# Mutating a minibinder against a Roseobacteraceae polyketide cyclase / dehydrase and lipid transport protein

Target sequence: MKFSTREDISAPIDSVWETVTDFRSFERRALRNGIEVTRKADDQAGLGAGWTLRFSFRGSQRTLETEVTGCEPPNNMEFSGHVGGLDTVFTVELVALSQSVTRVMISLEVKPATLPARIMIQTAKLAKGKLDKRFRTQVGKYIKQIASA

Starting binder, 94 residues: PDLSPEEYDEELVKSVIPEAREALDALGFLLGGEGEDDEVDRLFDRVMSSEKLQKALREFFSEVPEDDEDKIDEKEEYLLETIEREVAKLLASQ

This is the structural model for those sequences.
Amino acid sequence: MKFSTREDISAPIDSVWETVTDFRSFERRALRNGIEVTRKADDQAGLGAGWTLRFSFRGSQRTLETEVTGCEPPNNMEFSGHVGGLDTVFTVELVALSQSVTRVMISLEVKPATLPARIMIQTAKLAKGKLDKRFRTQVGKYIKQIASA
Amino acid sequence: PDLSPEEYDEELVKSVIPEAREALDALGFLLGGEGEDDEVDRLFDRVMSSEKLQKALREFFSEVPEDDEDKIDEKEEYLLETIEREVAKLLASQ
């Protein structure tokens, strides 16, 4: 199951890349939202950087393990993750359309890793349109934050 | 061990719904924790309480051969097709 969106923003690609790779800012936003963040290996920046995120969601403790699995500055950042029986690939791709305009393309691929997760995916497939809209809305907010940094 | 083989299989069936719910909650978190879209949650709850789904789960766990991977894959695919049909029925009934 894959979700994607794109937007063109008025910022140079190197400035956008610096914002996307500002992991301390990501960690601060996560902490503000009540998410505990643990770095796996502090001696890695970019490829191989990883986090354990612990959070409460709908009354239960959850854990997301995530790691940078691709990093091609200034164009491509890829994260793999695992949470709740789901394997994920999150991708940020940047294309310079000019010196002052960057195309931001963001995708999330979700694969079930367990039978219960496969059952959930079969249920969610028929509501994909609503989930697509939710993804575009939330990612659009994130992209606007990048544009105003 | 405190559980017979049949009691253990029933414990597996009972665990599927909460684990599937955990996966749905994980998906909701990944798509953005601020949104409240109860329609997907209600659809999930209706499917998971469907008698046809619960019967299919019981059959899957009680009839799975211990060491026949091809039969396990066929039964899993049948289970997933059953779920797809139940979801389609519930959407059409609205």

All structures and outcomes here are computed predictions, and none was measured in a laboratory.

## Round 1: Binder position 19

In this binder, mutating glutamate 19 to tyrosine was predicted to leave binding about the same. Glu19, in the binder's first helix, lay against the target's Pro116, and the tyrosine did likewise. The aromatic ring found no additional partner, and the starting design remained the parent sequence.

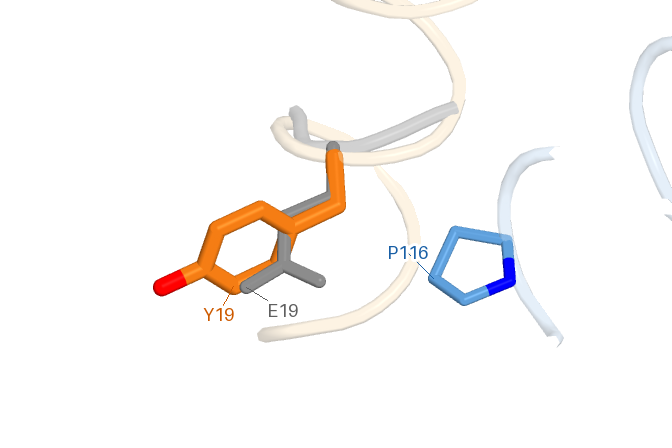
Glutamate 19 to tyrosine beside the target's Pro116, with the old side chain in gray, the new one in orange and the target in blue. The close-ups each come from a single predicted structure, whose polar contacts are dashed; a bond that most other predictions lack is treated as absent in the text.

## Round 2: Binder positions 29 and 87

Carrying phenylalanine 29 to tryptophan and valine 87 to alanine, the binder was predicted to far outperform the parent sequence. In helix 1, Trp29 kept the phenylalanine's contacts with the target's Phe55 and Phe57 and also reached Leu64. In helix 4, the smaller Ala87 still met the target's Thr123 but no longer Leu126.

Fuller coverage of the hydrophobic strand residues is a plausible explanation, although neither mutation was tested alone. Both were carried forward.

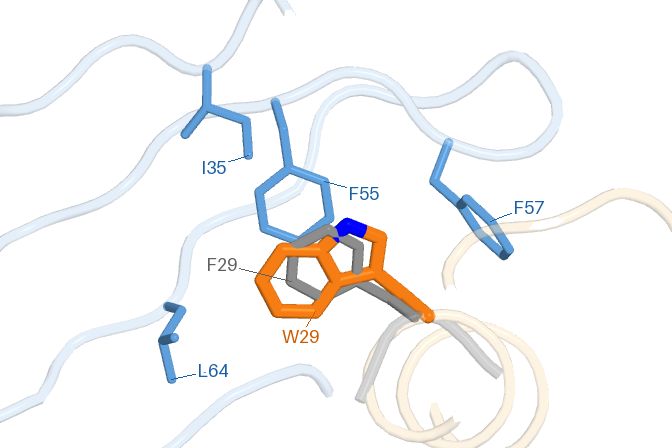
Phenylalanine 29 to tryptophan, with the target's Ile35, Phe55, Phe57 and Leu64.

## Round 3: Binder positions 25 and 91

The form with aspartate 25 to lysine and leucine 91 to serine performed worse than the parent sequence in the binding prediction. Asp25, in helix 1, had formed salt bridges with the target's Arg58 and Arg62. Lysine lost both and put a positive charge near Arg62, while Ser91 in helix 4 only grazed the target's Leu126, which leucine had rested against. Charge repulsion and lost hydrophobic contact could each have contributed, and neither mutation was kept.

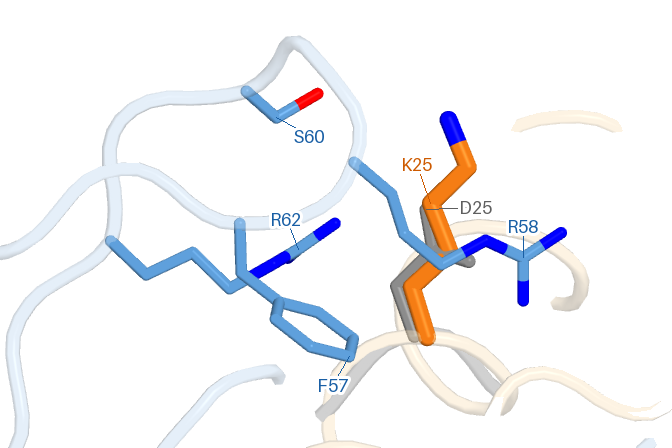
Aspartate 25 to lysine, with the target's Phe57, Arg58, Ser60 and Arg62.

## Round 4: Binder position 16

Predicted affinity after mutating valine 16 to glutamate stood far below that of the parent sequence. Val16, in helix 1, had packed against the target's Pro116, whereas glutamate hardly reached it. The binder's Leu80 also lost a backbone hydrogen bond to the target's Gln122. A charged group probably suited this nonpolar spot poorly, and valine stayed.

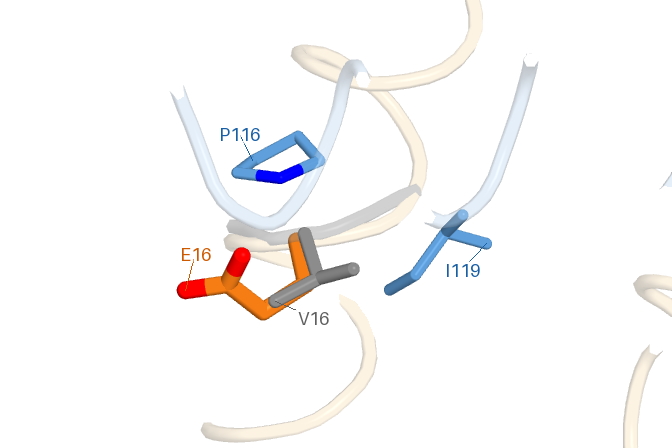
Valine 16 to glutamate, with the target's Pro116 and Ile119.

## Round 5: Binder position 84

Modeling suggested that, on mutation of glutamate 84 to phenylalanine, the binder gained affinity for the target. Glu84, in helix 4, had only brushed the target's helical residues Gln122, Lys125 and Leu126. Phenylalanine settled against all three, and the binder's Leu43 and Ala88 also came to meet Leu126.

The ring probably covered the leucine and the hydrocarbon parts of its polar neighbors. Phe84 joined the parent sequence.

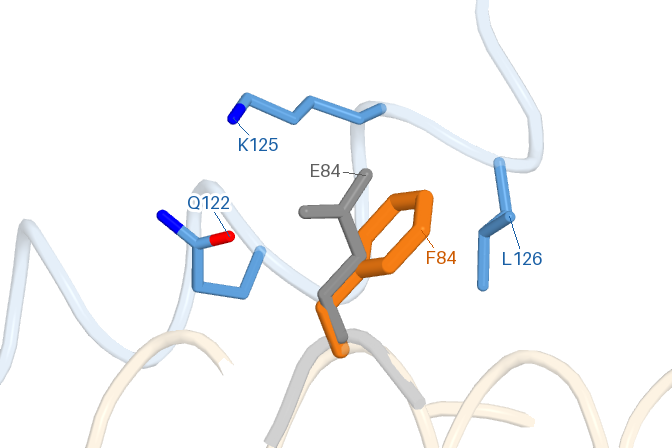
Glutamate 84 to phenylalanine, with the target's Gln122, Lys125 and Leu126.

## Round 6: Binder positions 24 and 31

The binder with leucine 24 to valine and leucine 31 to tryptophan, both in helix 1, was expected to bind far less avidly than the parent sequence. Val24 still touched the target's Met120. Leu31 had nestled among the target's Phe3, Leu131, Arg134 and Phe135; tryptophan added Leu108 and exchanged packing on Leu131 for a hydrogen bond to its backbone.

The binder's Leu27, however, lost the target's Phe3 and Val110. The bulky ring may have displaced it, though the valine could share responsibility. Both mutations were dropped.

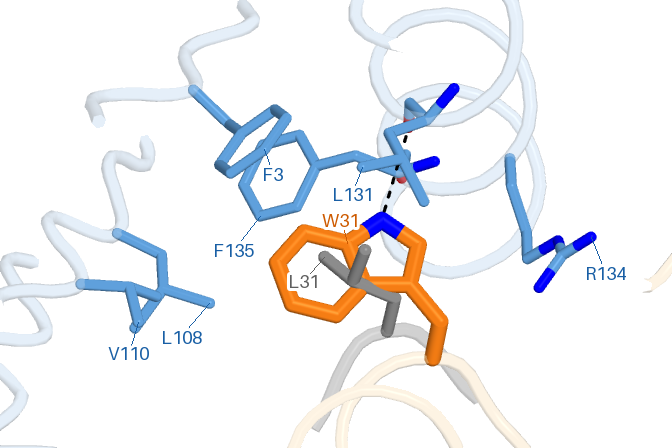
Leucine 31 to tryptophan, with the target's Phe3, Leu108, Val110, Leu131, Arg134 and Phe135.

## Round 7: Binder position 88

Mutating alanine 88 to methionine made essentially no difference to predicted binding. Either side chain at this helix 4 position lay against the target's Leu126, so the extra length brought no new partner. The parent sequence kept alanine.

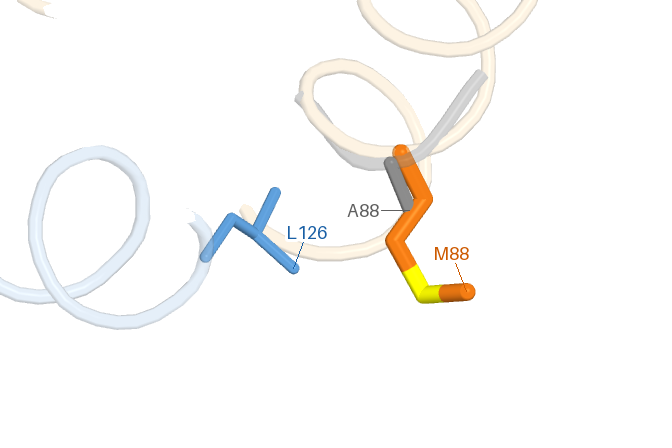
Alanine 88 to methionine, with the target's Leu126.

## Round 8: Binder position 61

With phenylalanine 61 changed to histidine, the binder was predicted to underperform the parent sequence. Phe61, in helix 3, had only skimmed the target's Leu115, and histidine made no lasting contact. So small a change hardly explains the result; perhaps the phenylalanine supported the binder's own fold. It was retained.

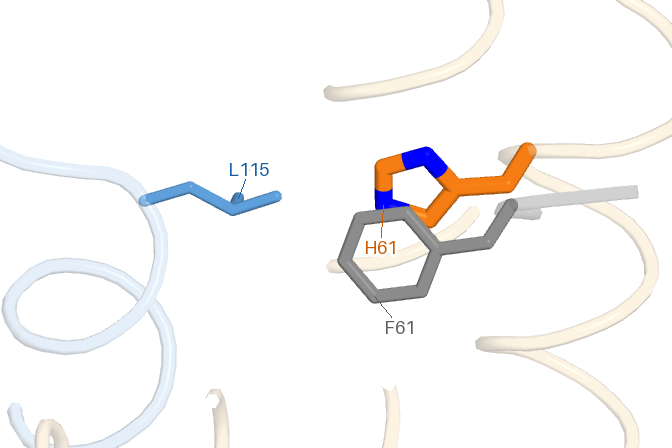
Phenylalanine 61 to histidine, with the target's Leu115.

## Round 9: Binder position 76

Against the target, the glutamate 76 to tryptophan form was predicted to perform far worse than the parent sequence. Glu76, in helix 4, had touched the target's Leu115 and formed a salt bridge with Arg118. Tryptophan touched both and reached Ile119 and Gln122, but the salt bridge vanished and the binder's Leu80 lost Arg118 and Ile119.

The wider contact apparently could not repay a lost charge pair and a disturbed neighbor. Glutamate stayed.

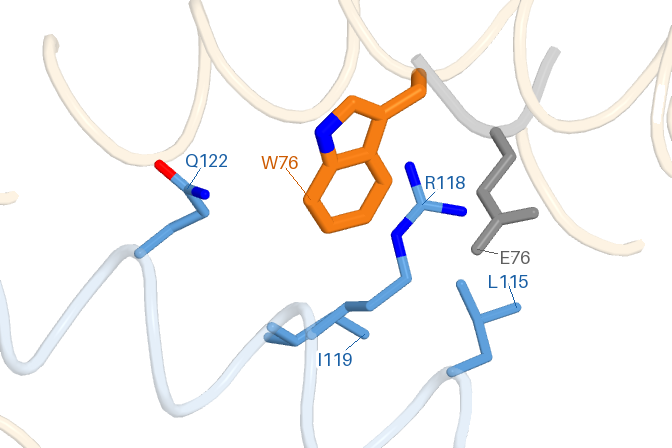
Glutamate 76 to tryptophan, with the target's Leu115, Arg118, Ile119 and Gln122.

## Round 10: Binder positions 22 and 76

Computed affinity after mutating glutamate 22 to proline and glutamate 76 to arginine fell far below that of the parent sequence. Pro22 sat closer to the target's Arg62 and Gly84 than glutamate had, but proline lacks a backbone amide hydrogen and may have strained helix 1. Arg76 could not form a salt bridge with the target's Arg118 and scarcely touched it. Either change could have been costly, and neither was kept.

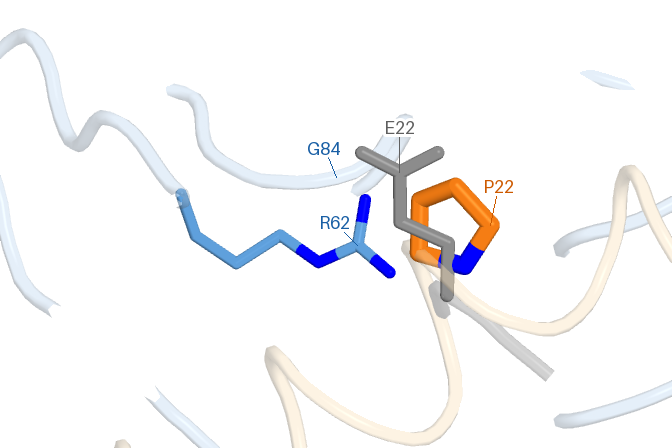
Glutamate 22 to proline, with the target's Arg62 and Gly84.

## Round 11: Binder positions 29 and 76

Modeling suggested that, with tryptophan 29 to alanine and glutamate 76 to tyrosine, the binder lost a great deal of affinity. Ala29 still met the target's Phe55 and Phe57 but fell short of Leu64. Tyr76 held no stable contact, forfeiting the salt bridge with the target's Arg118. The two losses could not be weighed separately, and the parent sequence was unchanged.

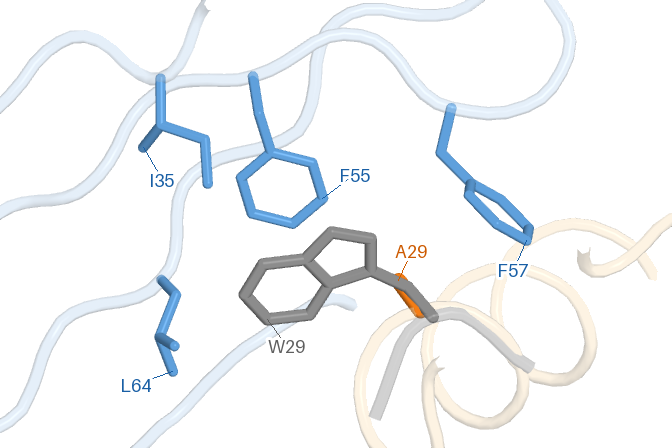
Tryptophan 29 to alanine, with the target's Ile35, Phe55, Phe57 and Leu64.

## Round 12: Binder position 80

The binder with leucine 80 to methionine was expected to bind about as avidly as the parent sequence. Both hydrophobic side chains reached from helix 4 to the target's Arg118, Ile119 and Gln122. Met80 added a backbone hydrogen bond with Gln122, possibly offset by packing lost at the binder's Leu27 and Phe84. Leucine was retained.

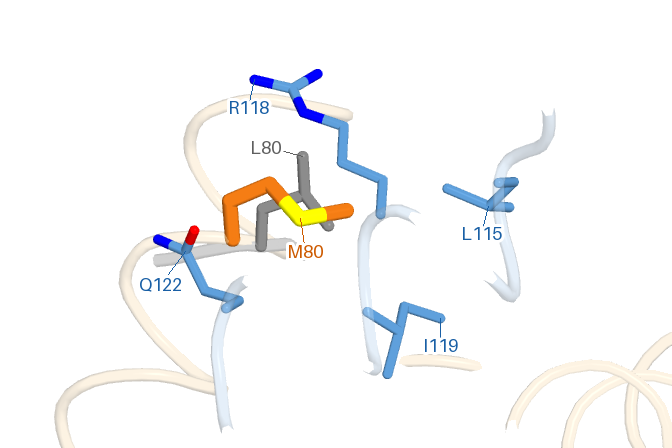
Leucine 80 to methionine, with the target's Leu115, Arg118, Ile119 and Gln122.

## Round 13: Binder positions 31 and 76

Mutating leucine 31 to tyrosine and glutamate 76 to lysine sharply reduced predicted binding. The complex could not be modeled reliably, so the new contacts were unknown. Tyrosine may have been too large or polar for the pocket by the target's Phe3 and Phe135, and lysine could not replace glutamate as a charge partner for the target's Arg118. Both were discarded.

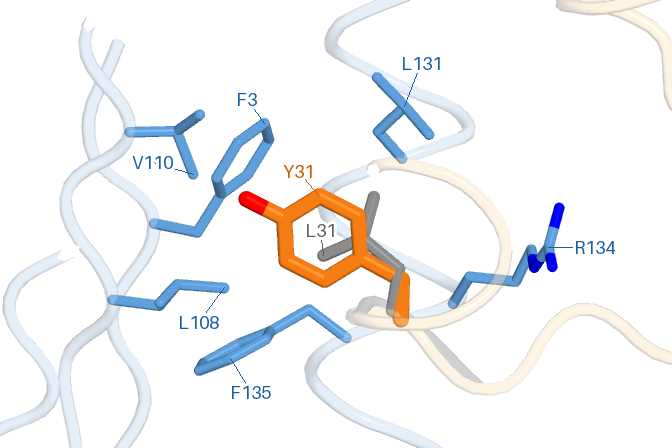
Leucine 31 to tyrosine, with the target's Phe3, Leu108, Val110, Leu131, Arg134 and Phe135.

## Round 14: Binder position 27

Carrying leucine 27 to tyrosine, the binder fell behind the parent sequence in predicted binding. Leu27, in helix 1, had met the target's Phe3, Val110 and Met120. Tyrosine kept these and added Met1, Leu86, Ile121, Ala124 and Leu131, but the binder's Leu31, Glu39 and Val40 lost packing on the target's Arg134, Lys130 and Leu131, respectively.

The ring may have crowded its neighbors or buried its hydroxyl without a partner. Leucine stayed.

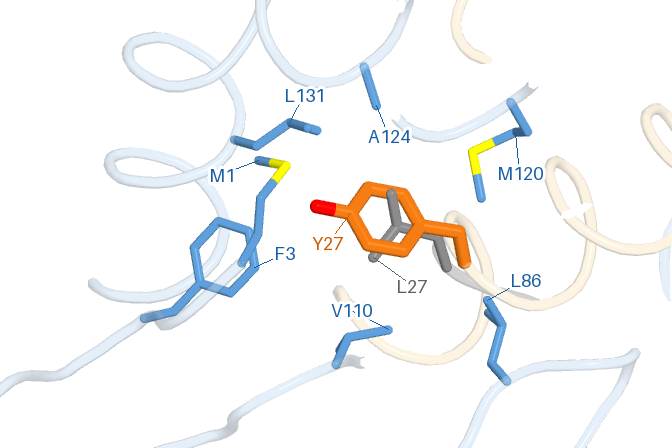
Leucine 27 to tyrosine, with target residues including Phe3, Leu86, Val110, Met120 and Leu131.

## Round 15: Binder positions 25 and 47

The form with aspartate 25 to phenylalanine and valine 47 to proline was predicted to perform far worse against the target than the parent sequence. No trustworthy bound arrangement emerged. Phenylalanine could not reproduce the aspartate's salt bridges with the target's Arg58 and Arg62. Val47 had only grazed the target's Thr123, but proline there may have disrupted the binder's helix 2. Neither mutation was kept.

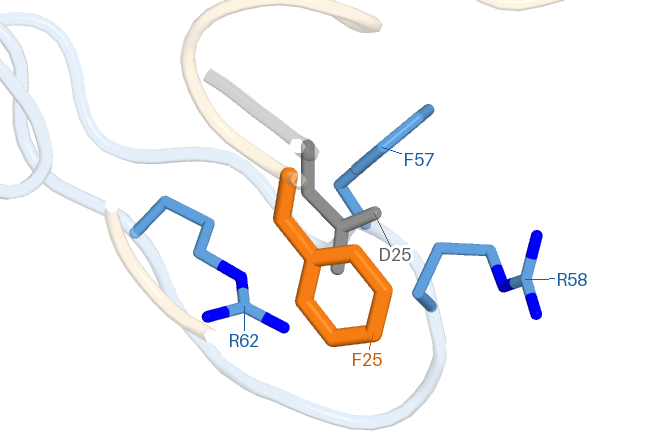
Aspartate 25 to phenylalanine, with the target's Phe57, Arg58 and Arg62.

## Round 16: Binder positions 23 and 84

Predicted affinity after mutating alanine 23 to leucine and phenylalanine 84 to leucine stood far below that of the parent sequence. The binder's placement was too uncertain to assign contacts. Ala23, in helix 1, had lain against the target's Ala117 and Met120, where leucine may not have had room. The other mutation removed the ring that had helped in round 5. Both were dropped.

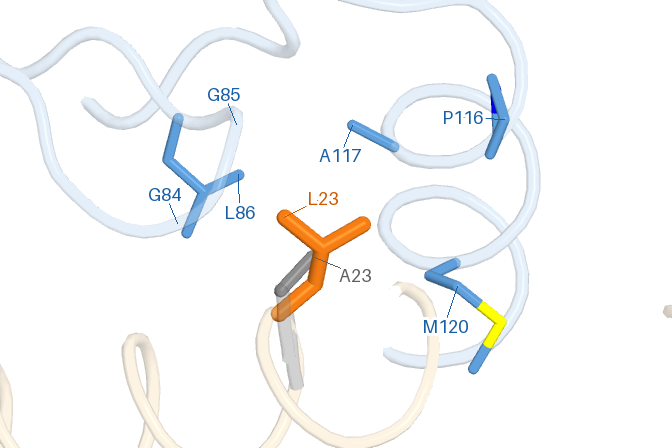
Alanine 23 to leucine, with the target's Gly84, Leu86, Pro116, Ala117 and Met120.

## Round 17: Binder positions 31 and 39

Modeling suggested that, with leucine 31 to phenylalanine and glutamate 39 to aspartate, the binder lost affinity. Phe31 kept the leucine's partners and added the target's Leu108, while Asp39 in helix 2 preserved the salt bridge with the target's Lys130.

The binder's Leu27 and Val40, however, lost the target's Phe3 and Leu131, respectively. Crowding was possible, but the same losses had little effect in round 7, so the contacts left the result unexplained. The parent sequence was retained.

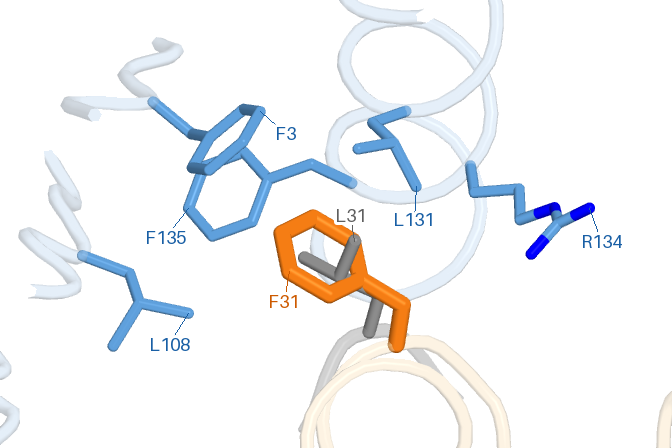
Leucine 31 to phenylalanine, with the target's Phe3, Leu108, Leu131, Arg134 and Phe135.

## Round 18: Binder positions 24 and 41

The binder with leucine 24 to phenylalanine and aspartate 41 to threonine was expected to bind more avidly than the parent sequence. Phe24 lay on the target's Met120, as leucine had, while Thr41 in helix 2 gave up the aspartate's salt bridge with the target's Arg58. The binder's Arg21 was no longer near that like-charged arginine, and its Phe44 and Leu79 gained contact with the target's Thr123 and Leu115, respectively.

Aromatic packing on methionine or eased repulsion may have helped, but neither mutation could be credited alone. Both were carried forward.

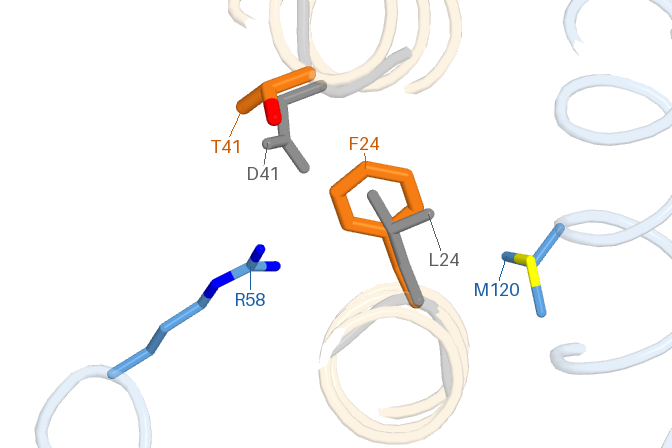
Leucine 24 to phenylalanine and aspartate 41 to threonine, with the target's Arg58 and Met120.

## The resulting design

The best design came from round 18 and combined Phe24, Trp29, Thr41, Phe84 and Ala87. It was predicted to bind far better than the starting binder, with a confidently modeled interface.

Final binder: PDLSPEEYDEELVKSVIPEAREAFDALGWLLGGEGEDDEVTRLFDRVMSSEKLQKALREFFSEVPEDDEDKIDEKEEYLLETIFREAAKLLASQ

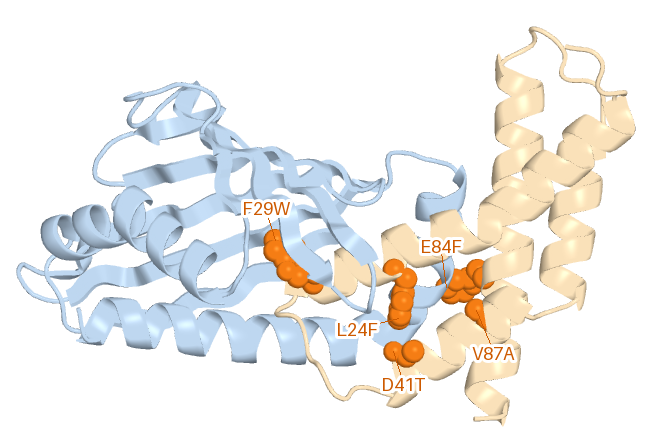
The whole final complex, with the target in pale blue, the binder in pale orange and the side chains that differ from the start as orange spheres.

## What this target wants from a binder

The predictions favored a fitted hydrophobic interface carried mainly by binder helices 1 and 4. In helix 1, they favored Val16 on the target's Pro116, a small Ala23 by Ala117, and leucines at 27 and 31 around the target's Phe3. Trp29 on the target's Phe55, Phe57 and Leu64, and Phe24 on its Met120, each arrived with a second mutation and so were less firmly supported. In helix 4, the predictions favored leucine or methionine at 80 and, on the evidence of a single mutation, phenylalanine at 84 over the target's Leu126.

They also favored acids at binder positions 25 and 76, facing the target's Arg58 and Arg62 and its Arg118, respectively. Every design that replaced either acid fared worse, though most carried a second mutation. The salt bridge from binder position 41 proved dispensable alongside Phe24.

Changes the predictions disfavored included glutamate at binder position 16, tyrosine at 27, histidine at 61 and tryptophan at 76. Aromatic rings at 31, leucine at 23 and helix prolines also appeared only in poorer designs, always in paired mutations. Touching more of the target was not enough: larger side chains seemed to pay only where they preserved their neighbors' packing and the key salt bridges.